Target, a DNA packaging protein: MSLEEIKLWLRIDYSFEDDLIEGLIQSAKSELLLSGVPDYDKDDLEYPLFCTAIKYIIARDYESRGYSNDQSRSKVFNEKGLQKMILKLKKW

Starting design, a 72-residue minibinder: NDPSDVVLYDAIIEAIPYMDRYSDEMRQLMLEHARYKKAGDDKKADKVLMKIFAKAKDDEKIMRFLIDFFLP

Structure prediction before any mutation:
Amino acid sequence: MSLEEIKLWLRIDYSFEDDLIEGLIQSAKSELLLSGVPDYDKDDLEYPLFCTAIKYIIARDYESRGYSNDQSRSKVFNEKGLQKMILKLKKW
Amino acid sequence: NDPSDVVLYDAIIEAIPYMDRYSDEMRQLMLEHARYKKAGDDKKADKVLMKIFAKAKDDEKIMRFLIDFFLP
């Protein structure tokens, strides 16, 4: 999962938030790791769903910082939905 | 339909095109399964799941992943 991929997905075309976005990526990975999801890489079969789970968490955290310029696009974060993704991804 | 299942299967649908280790036919079956699960049609989803396992039967590593991924 790259910074540029996340920026494209969030529709960010500037660089002054790059450190923030990198921090959100690491925070999402840490949250998943604490839930039993290892840091998968591109060679793992789990990698595509792992990346989608990271994006779901980043969207939650990025929007919660007041990026509500388009409230009609804001979706309610479903914690149970994330937990179901974690069940598919965890090794434990 | 359970909103948490919609979130899960939307995430799976988004991920499937990037699962490069699978054939086009397998990815199509996986999409079909996820769409039925998202719609709550467990009977049709189970029929698709049997096709998925039949196609994967000769690859133990892929079969293990599919069992863990698709079964509760």
């Amino acid at each position: 999962m790259s910074l540029e991929e996340i920026k494209l997905w969030l529709r960010i075309d500037y660089s002054f938030e790059d450190d923030l976005i990198e921090g959100l990526i690491q925070s999402a990975k840490s949250e998943l790791l604490l839930s039993g999801v290892p840091d998968y890489d591109k060679d793992d079969l789990e990698y595509p769903l792992f990346c989608t789970a990271i994006k779901y968490i980043i969207a939650r955290d990025y929007e919660s910082r007041g990026y509500s310029n388009d409230q009609s696009r804001s979706k309610v974060f479903n914690e149970k939905g994330l937990q179901k993704m974690i069940l598919k991804l965890k090794k434990w | 339909n359970d909103p948490s299942d919609v979130v899960l299967y939307d995430a799976i649908i988004e991920a499937i095109p990037y699962m490069d280790r699978y054939s086009d036919e397998m990815r199509q079956l996986m999409l079909e399964h996820a769409r039925y699960k998202k719609a709550g049609d467990d009977k049709k989803a189970d029929k698709v799941l049997m096709k998925i396992f039949a196609k994967a039967k000769d690859d133990e590593k892929i079969m293990r992943f599919l069992i863990d991924f698709f079964l509760p």

The site is largely helical. Target residues L45, P48, L49, Y56 and M85 offer nonpolar surface, accompanied by the lysines K55, K80, K84 and K88. The binder lays helix 1 across this site, supported by neighboring loops and helix 4. Binder D2 and D5 form salt bridges with target K84, and binder E14 forms one with target K55.

All structures and binding effects described here are computed predictions, not laboratory measurements. Each step changes the binder and is compared with the baseline, the best design up to that point.

## Step 1: F69->L

Binder F69, in helix 4, rests against target L49 and K88 and hydrogen-bonds to K88 through its backbone. After F69->L, the binder is predicted to hold the target more tightly than the starting design does. Leucine keeps only the backbone bond, but binder K61 now meets target L45, and the backbone of binder D68 bonds to target K88. The smaller side chain may let helix 4 settle more favorably. This variant becomes the baseline.

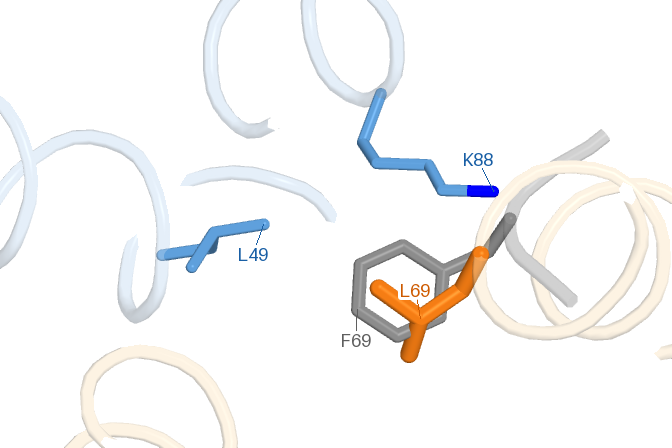
F69->L beside target L49 and K88, with the old side chain in gray, the new one in orange and target residues in blue. Each close-up shows one of several predicted models, with close polar atoms joined by dashes; the text counts only contacts that most of the models share.

## Step 2: F65->L

Binder F65, a turn earlier in helix 4, lies against target L45 and E46. The F65->L mutant is expected to bind far less avidly than the baseline. Leucine reaches target L45 but not E46, and binder K61 loses its contact with target L45. A new salt bridge from binder D2 to target K80 does not compensate. The broad aromatic ring probably covers this patch better.

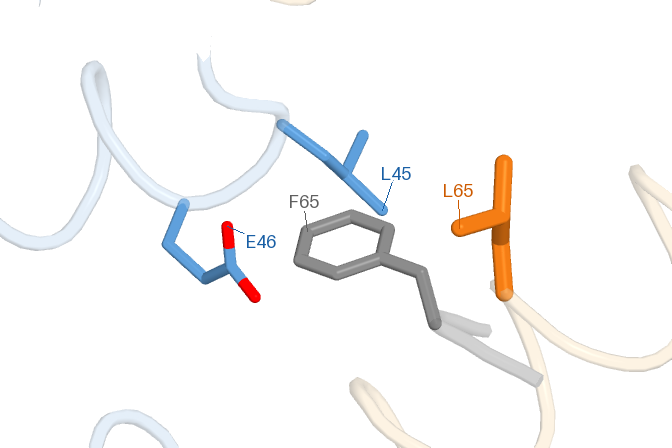
F65->L with target L45 and E46.

## Step 3: I12->L + F65->I

Binder I12, in helix 1, only grazes target L49, while binder F65 covers target L45 and E46. Under I12->L + F65->I, predicted affinity drops steeply. No reliable bound arrangement emerges. Losing the ring is a plausible cause given step 2, but the two changes cannot be separated.

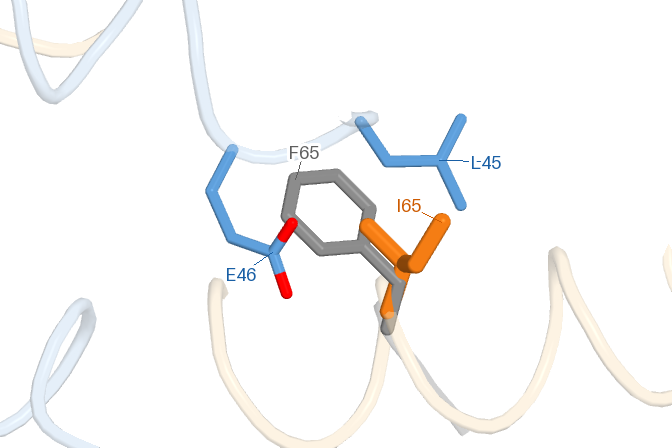
F65->I laid onto the baseline pose, with target L45 and E46.

## Step 4: L8->S

Binder L8, in helix 1, nestles against target K84, M85 and K88. In the prediction, L8->S leaves the binder binding much less tightly, and its placement becomes uncertain. Serine is probably too small and polar to cover the methionine and the hydrocarbon stems of the lysines.

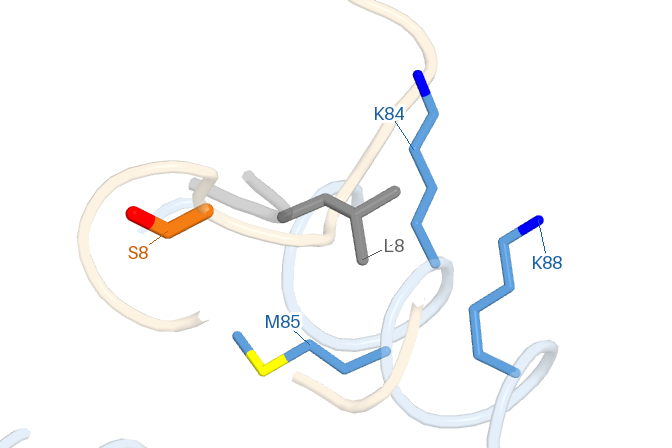
L8->S superposed on the baseline pose, with target K84, M85 and K88.

## Step 5: E14->N

In the baseline, binder E14 in helix 1 touches target T52 and pairs with target K55. The E14->N variant roughly matches the baseline in computed binding. Asparagine gives up the salt bridge and only brushes target T52, suggesting that the ion pair adds little, as is common where water competes for the charges. E14 is retained.

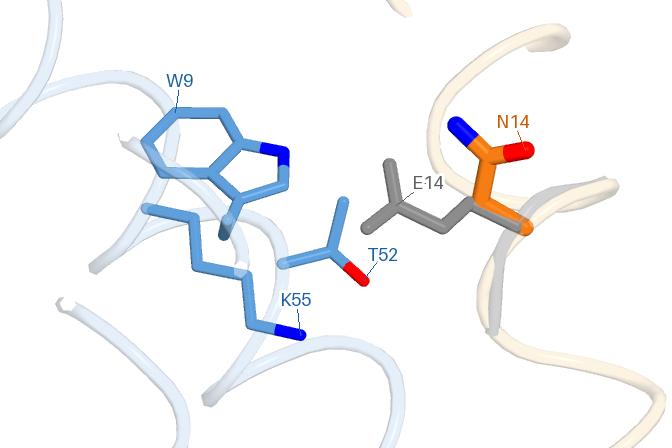
E14->N with target W9, T52 and K55.

## Step 6: S4->E + E14->D

Binder S4, early in helix 1, contacts target K80 and K84 and hydrogen-bonds to the latter, while binder E14 engages target T52 and K55. With S4->E + E14->D introduced, modelled affinity holds about steady.

Binder E4 touches only target K80, and binder D14 forms no salt bridge. Binder D2 also loses its bridge to target K84, and binder A15 parts from target L49. New packing by binder I62 on target L45 and binder L69 on target K88 may offset these losses. Neither change is kept.

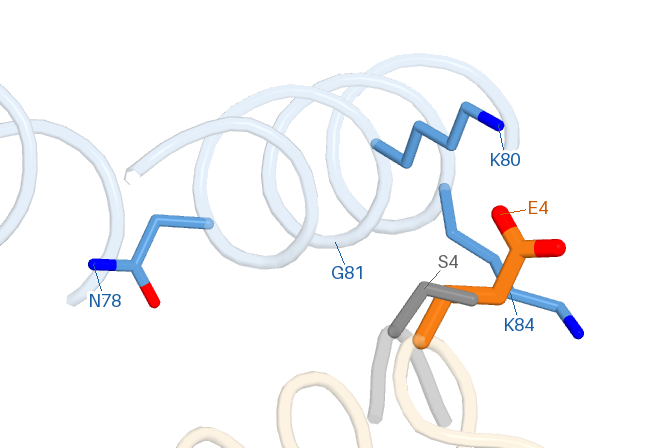
S4->E with target N78, K80, G81 and K84.

## Step 7: S4->E + A15->N

Binder S4 lies by target K80 and K84, and binder A15, farther along helix 1, sits against target P48 and L49. After S4->E + A15->N, the binder is predicted to hold the target far more loosely, with no well-defined complex. Because S4->E is tolerated in step 6, albeit with a different partner, suspicion falls on A15->N.

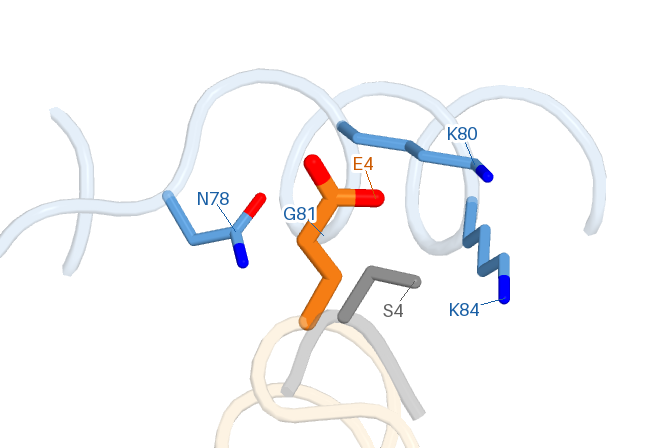
S4->E laid onto the baseline pose, with target N78, K80, G81 and K84.

## Step 8: E14->F + A15->L

Binder E14 faces target T52 and K55, and its neighbor A15 faces target P48 and L49. The E14->F + A15->L mutant is expected to bind much less avidly than the baseline. Its contacts cannot be assigned with confidence. Since the salt bridge appears dispensable, added bulk that holds helix 1 off the target is the likelier cause, though either position could be responsible.

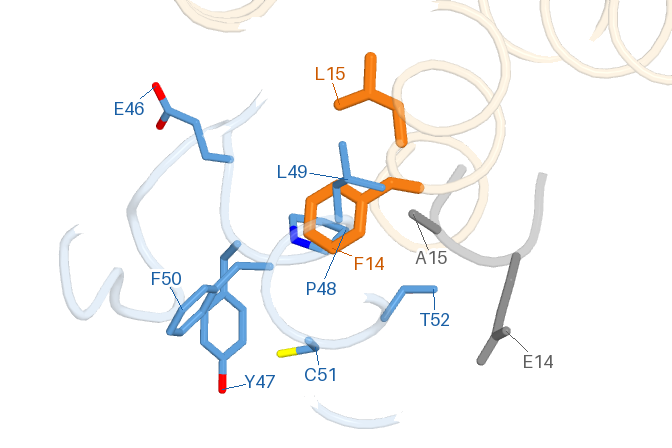
E14->F + A15->L superposed on the baseline pose, with target residues including P48, L49 and T52.

## Step 9: A15->N

Here binder A15, whose methyl group meets target P48 and L49, is changed alone. Under A15->N, computed affinity falls sharply, and the binder has no dependable position on the target. This change is therefore enough to account for step 7. A larger, polar amide probably fits poorly against such a close nonpolar surface.

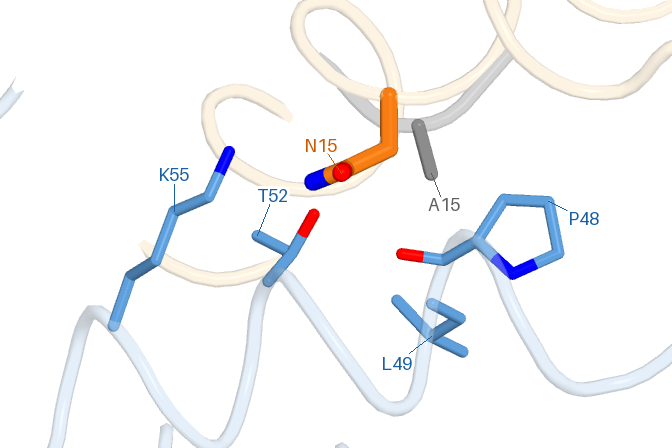
A15->N laid onto the baseline pose, with target P48, L49, T52 and K55.

## Step 10: Y18->N

Binder Y18, at the end of helix 1, leans on target P48. Y18->N is predicted to leave the binder binding about as tightly as before. Asparagine still contacts the proline, so the aromatic ring seems unnecessary. The baseline is unchanged.

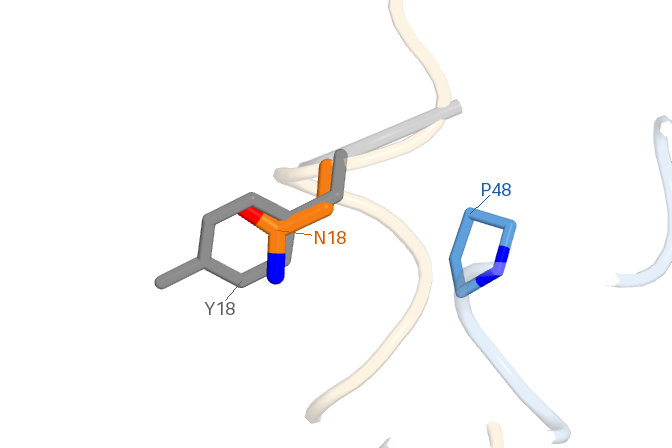
Y18->N with target P48.

## Step 11: Y18->D + D68->N

Binder Y18 contacts target P48, and binder D68, in helix 4, bonds through its backbone to target K88. The Y18->D + D68->N variant outperforms the baseline in predicted binding.

Binder D18 maintains the proline contact, while binder N68 keeps the existing bond and adds one to the backbone of target K88. Unlike aspartate, asparagine has a side chain that can donate a hydrogen bond, which may explain the gain, although neither change is tested alone. Both are carried forward.

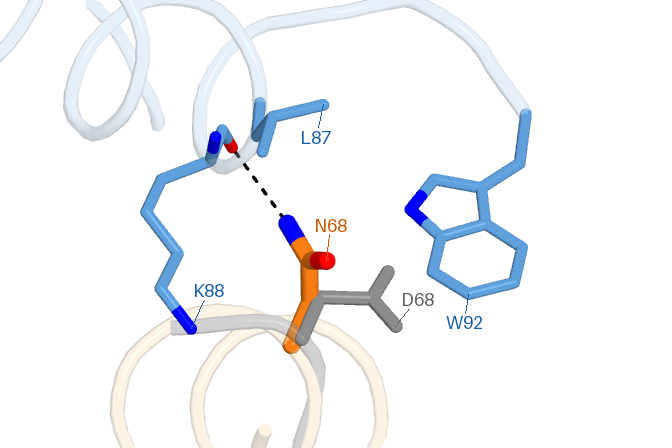
D68->N with target L87, K88 and W92.

## Step 12: L8->W

Binder L8 still sits among target K84, M85 and K88. With L8->W introduced, modelled affinity falls greatly. Tryptophan keeps those partners and also reaches target L49, but binder D2 and S4 lose their salt bridge, hydrogen bond and packing with target K84. The large ring may pry the start of helix 1 away, costing more than the added contact returns.

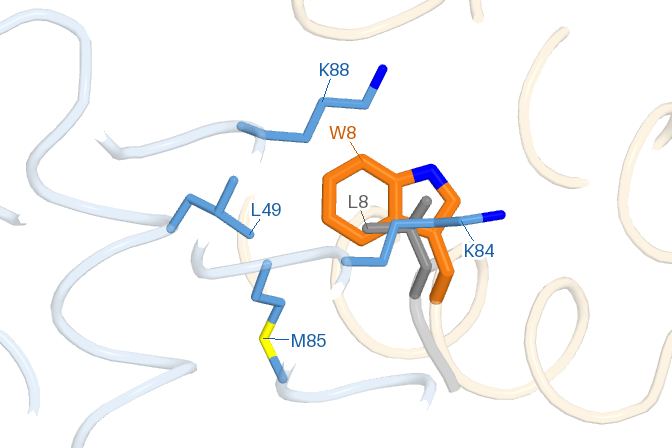
L8->W with target L49, K84, M85 and K88.

## Step 13: I62->K

Binder I62, in helix 4, makes only glancing contact with target L45. After I62->K, the binder is predicted to hold the target more tightly than the baseline does. The lysine's contact is equally marginal, so the contacts do not explain the gain. Longer-range attraction to target D43 and E46 is one possibility. K62 joins the baseline.

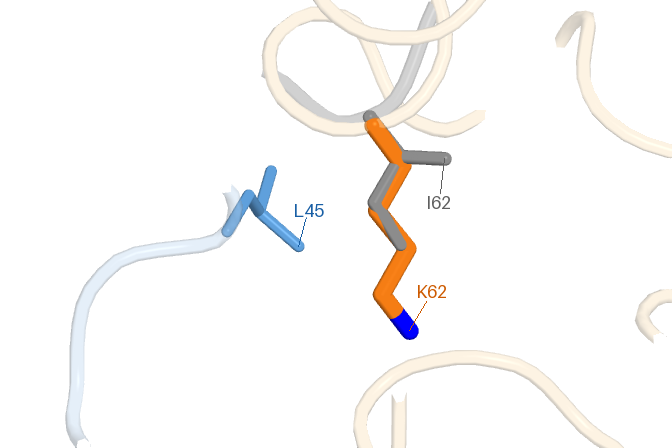
I62->K with target L45.

## Step 14: D18->T

Binder D18 rests on target P48. The D18->T mutant is expected to bind much as the baseline does. Threonine scarcely reaches the proline, again suggesting that this contact matters little. D18 stays.

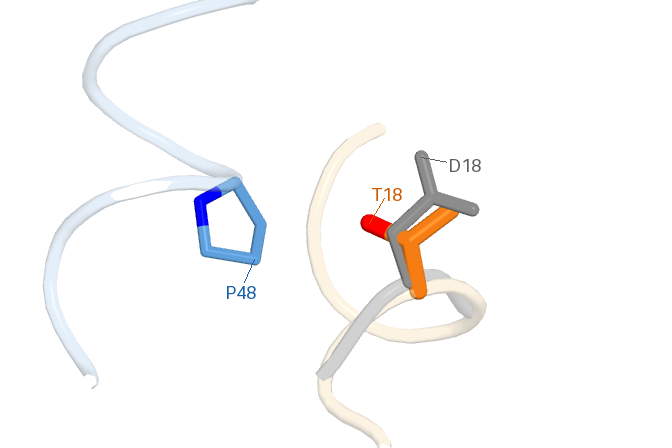
D18->T with target P48.

## Step 15: A11->P

Binder A11, midway along helix 1, abuts target M85. Under A11->P, predicted affinity declines steeply, and no trustworthy complex is obtained. Proline lacks the backbone amide hydrogen needed within a helix, so it probably distorts the binder's main contact surface.

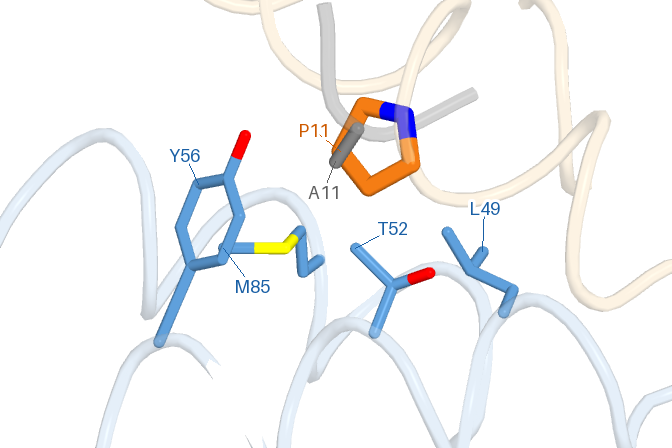
A11->P superposed on the baseline pose, with target L49, T52, Y56 and M85.

## Step 16: L8->D

Binder L8 lies against target M85 and the flanking K84 and K88. In the prediction, L8->D leaves the binder binding far less tightly, with its docking unresolved. Although the lysines are positively charged, a short carboxylate probably cannot replace the nonpolar packing and is costly to bury beside methionine.

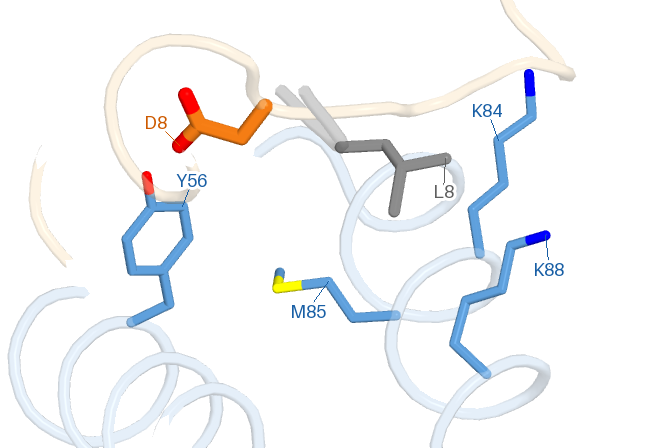
L8->D laid onto the baseline pose, with target Y56, K84, M85 and K88.

## The resulting design and the target's preferences

The best design carries Y18->D + I62->K + D68->N + F69->L. It is predicted to bind far better than the starting design, and its interface is modelled with confidence.

Final sequence: NDPSDVVLYDAIIEAIPDMDRYSDEMRQLMLEHARYKKAGDDKKADKVLMKIFAKAKDDEKKMRFLINLFLP

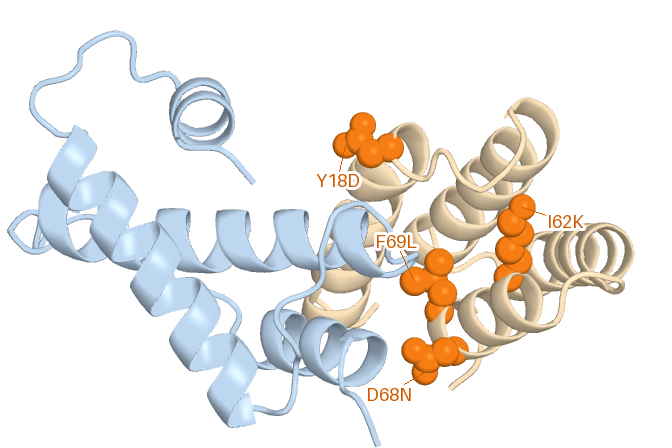
The whole final complex, with the target in pale blue, the binder in pale orange and the side chains that differ from the start as orange spheres.

The predictions favor an unbroken helix 1 with a closely fitted nonpolar face: leucine at binder position 8 against target K84, M85 and K88, alanine at 11 against target M85, and alanine at 15 against target P48 and L49. On helix 4, they favor phenylalanine at 65 over target L45 and E46. They disfavor small polar, acidic or very bulky residues at 8, proline at 11, a larger polar residue and possibly any added bulk at 15, and an aliphatic replacement at 65.

Around this core, the predictions favor leucine at binder position 69, lysine at 62, and asparagine at 68 together with aspartate at 18. Binder position 18 accepts varied side chains, and position 14 tolerates shorter polar ones. The polar links from binder D2, S4 and D5 to target K84 persist in the best design, although the loss of the first two can apparently be offset elsewhere.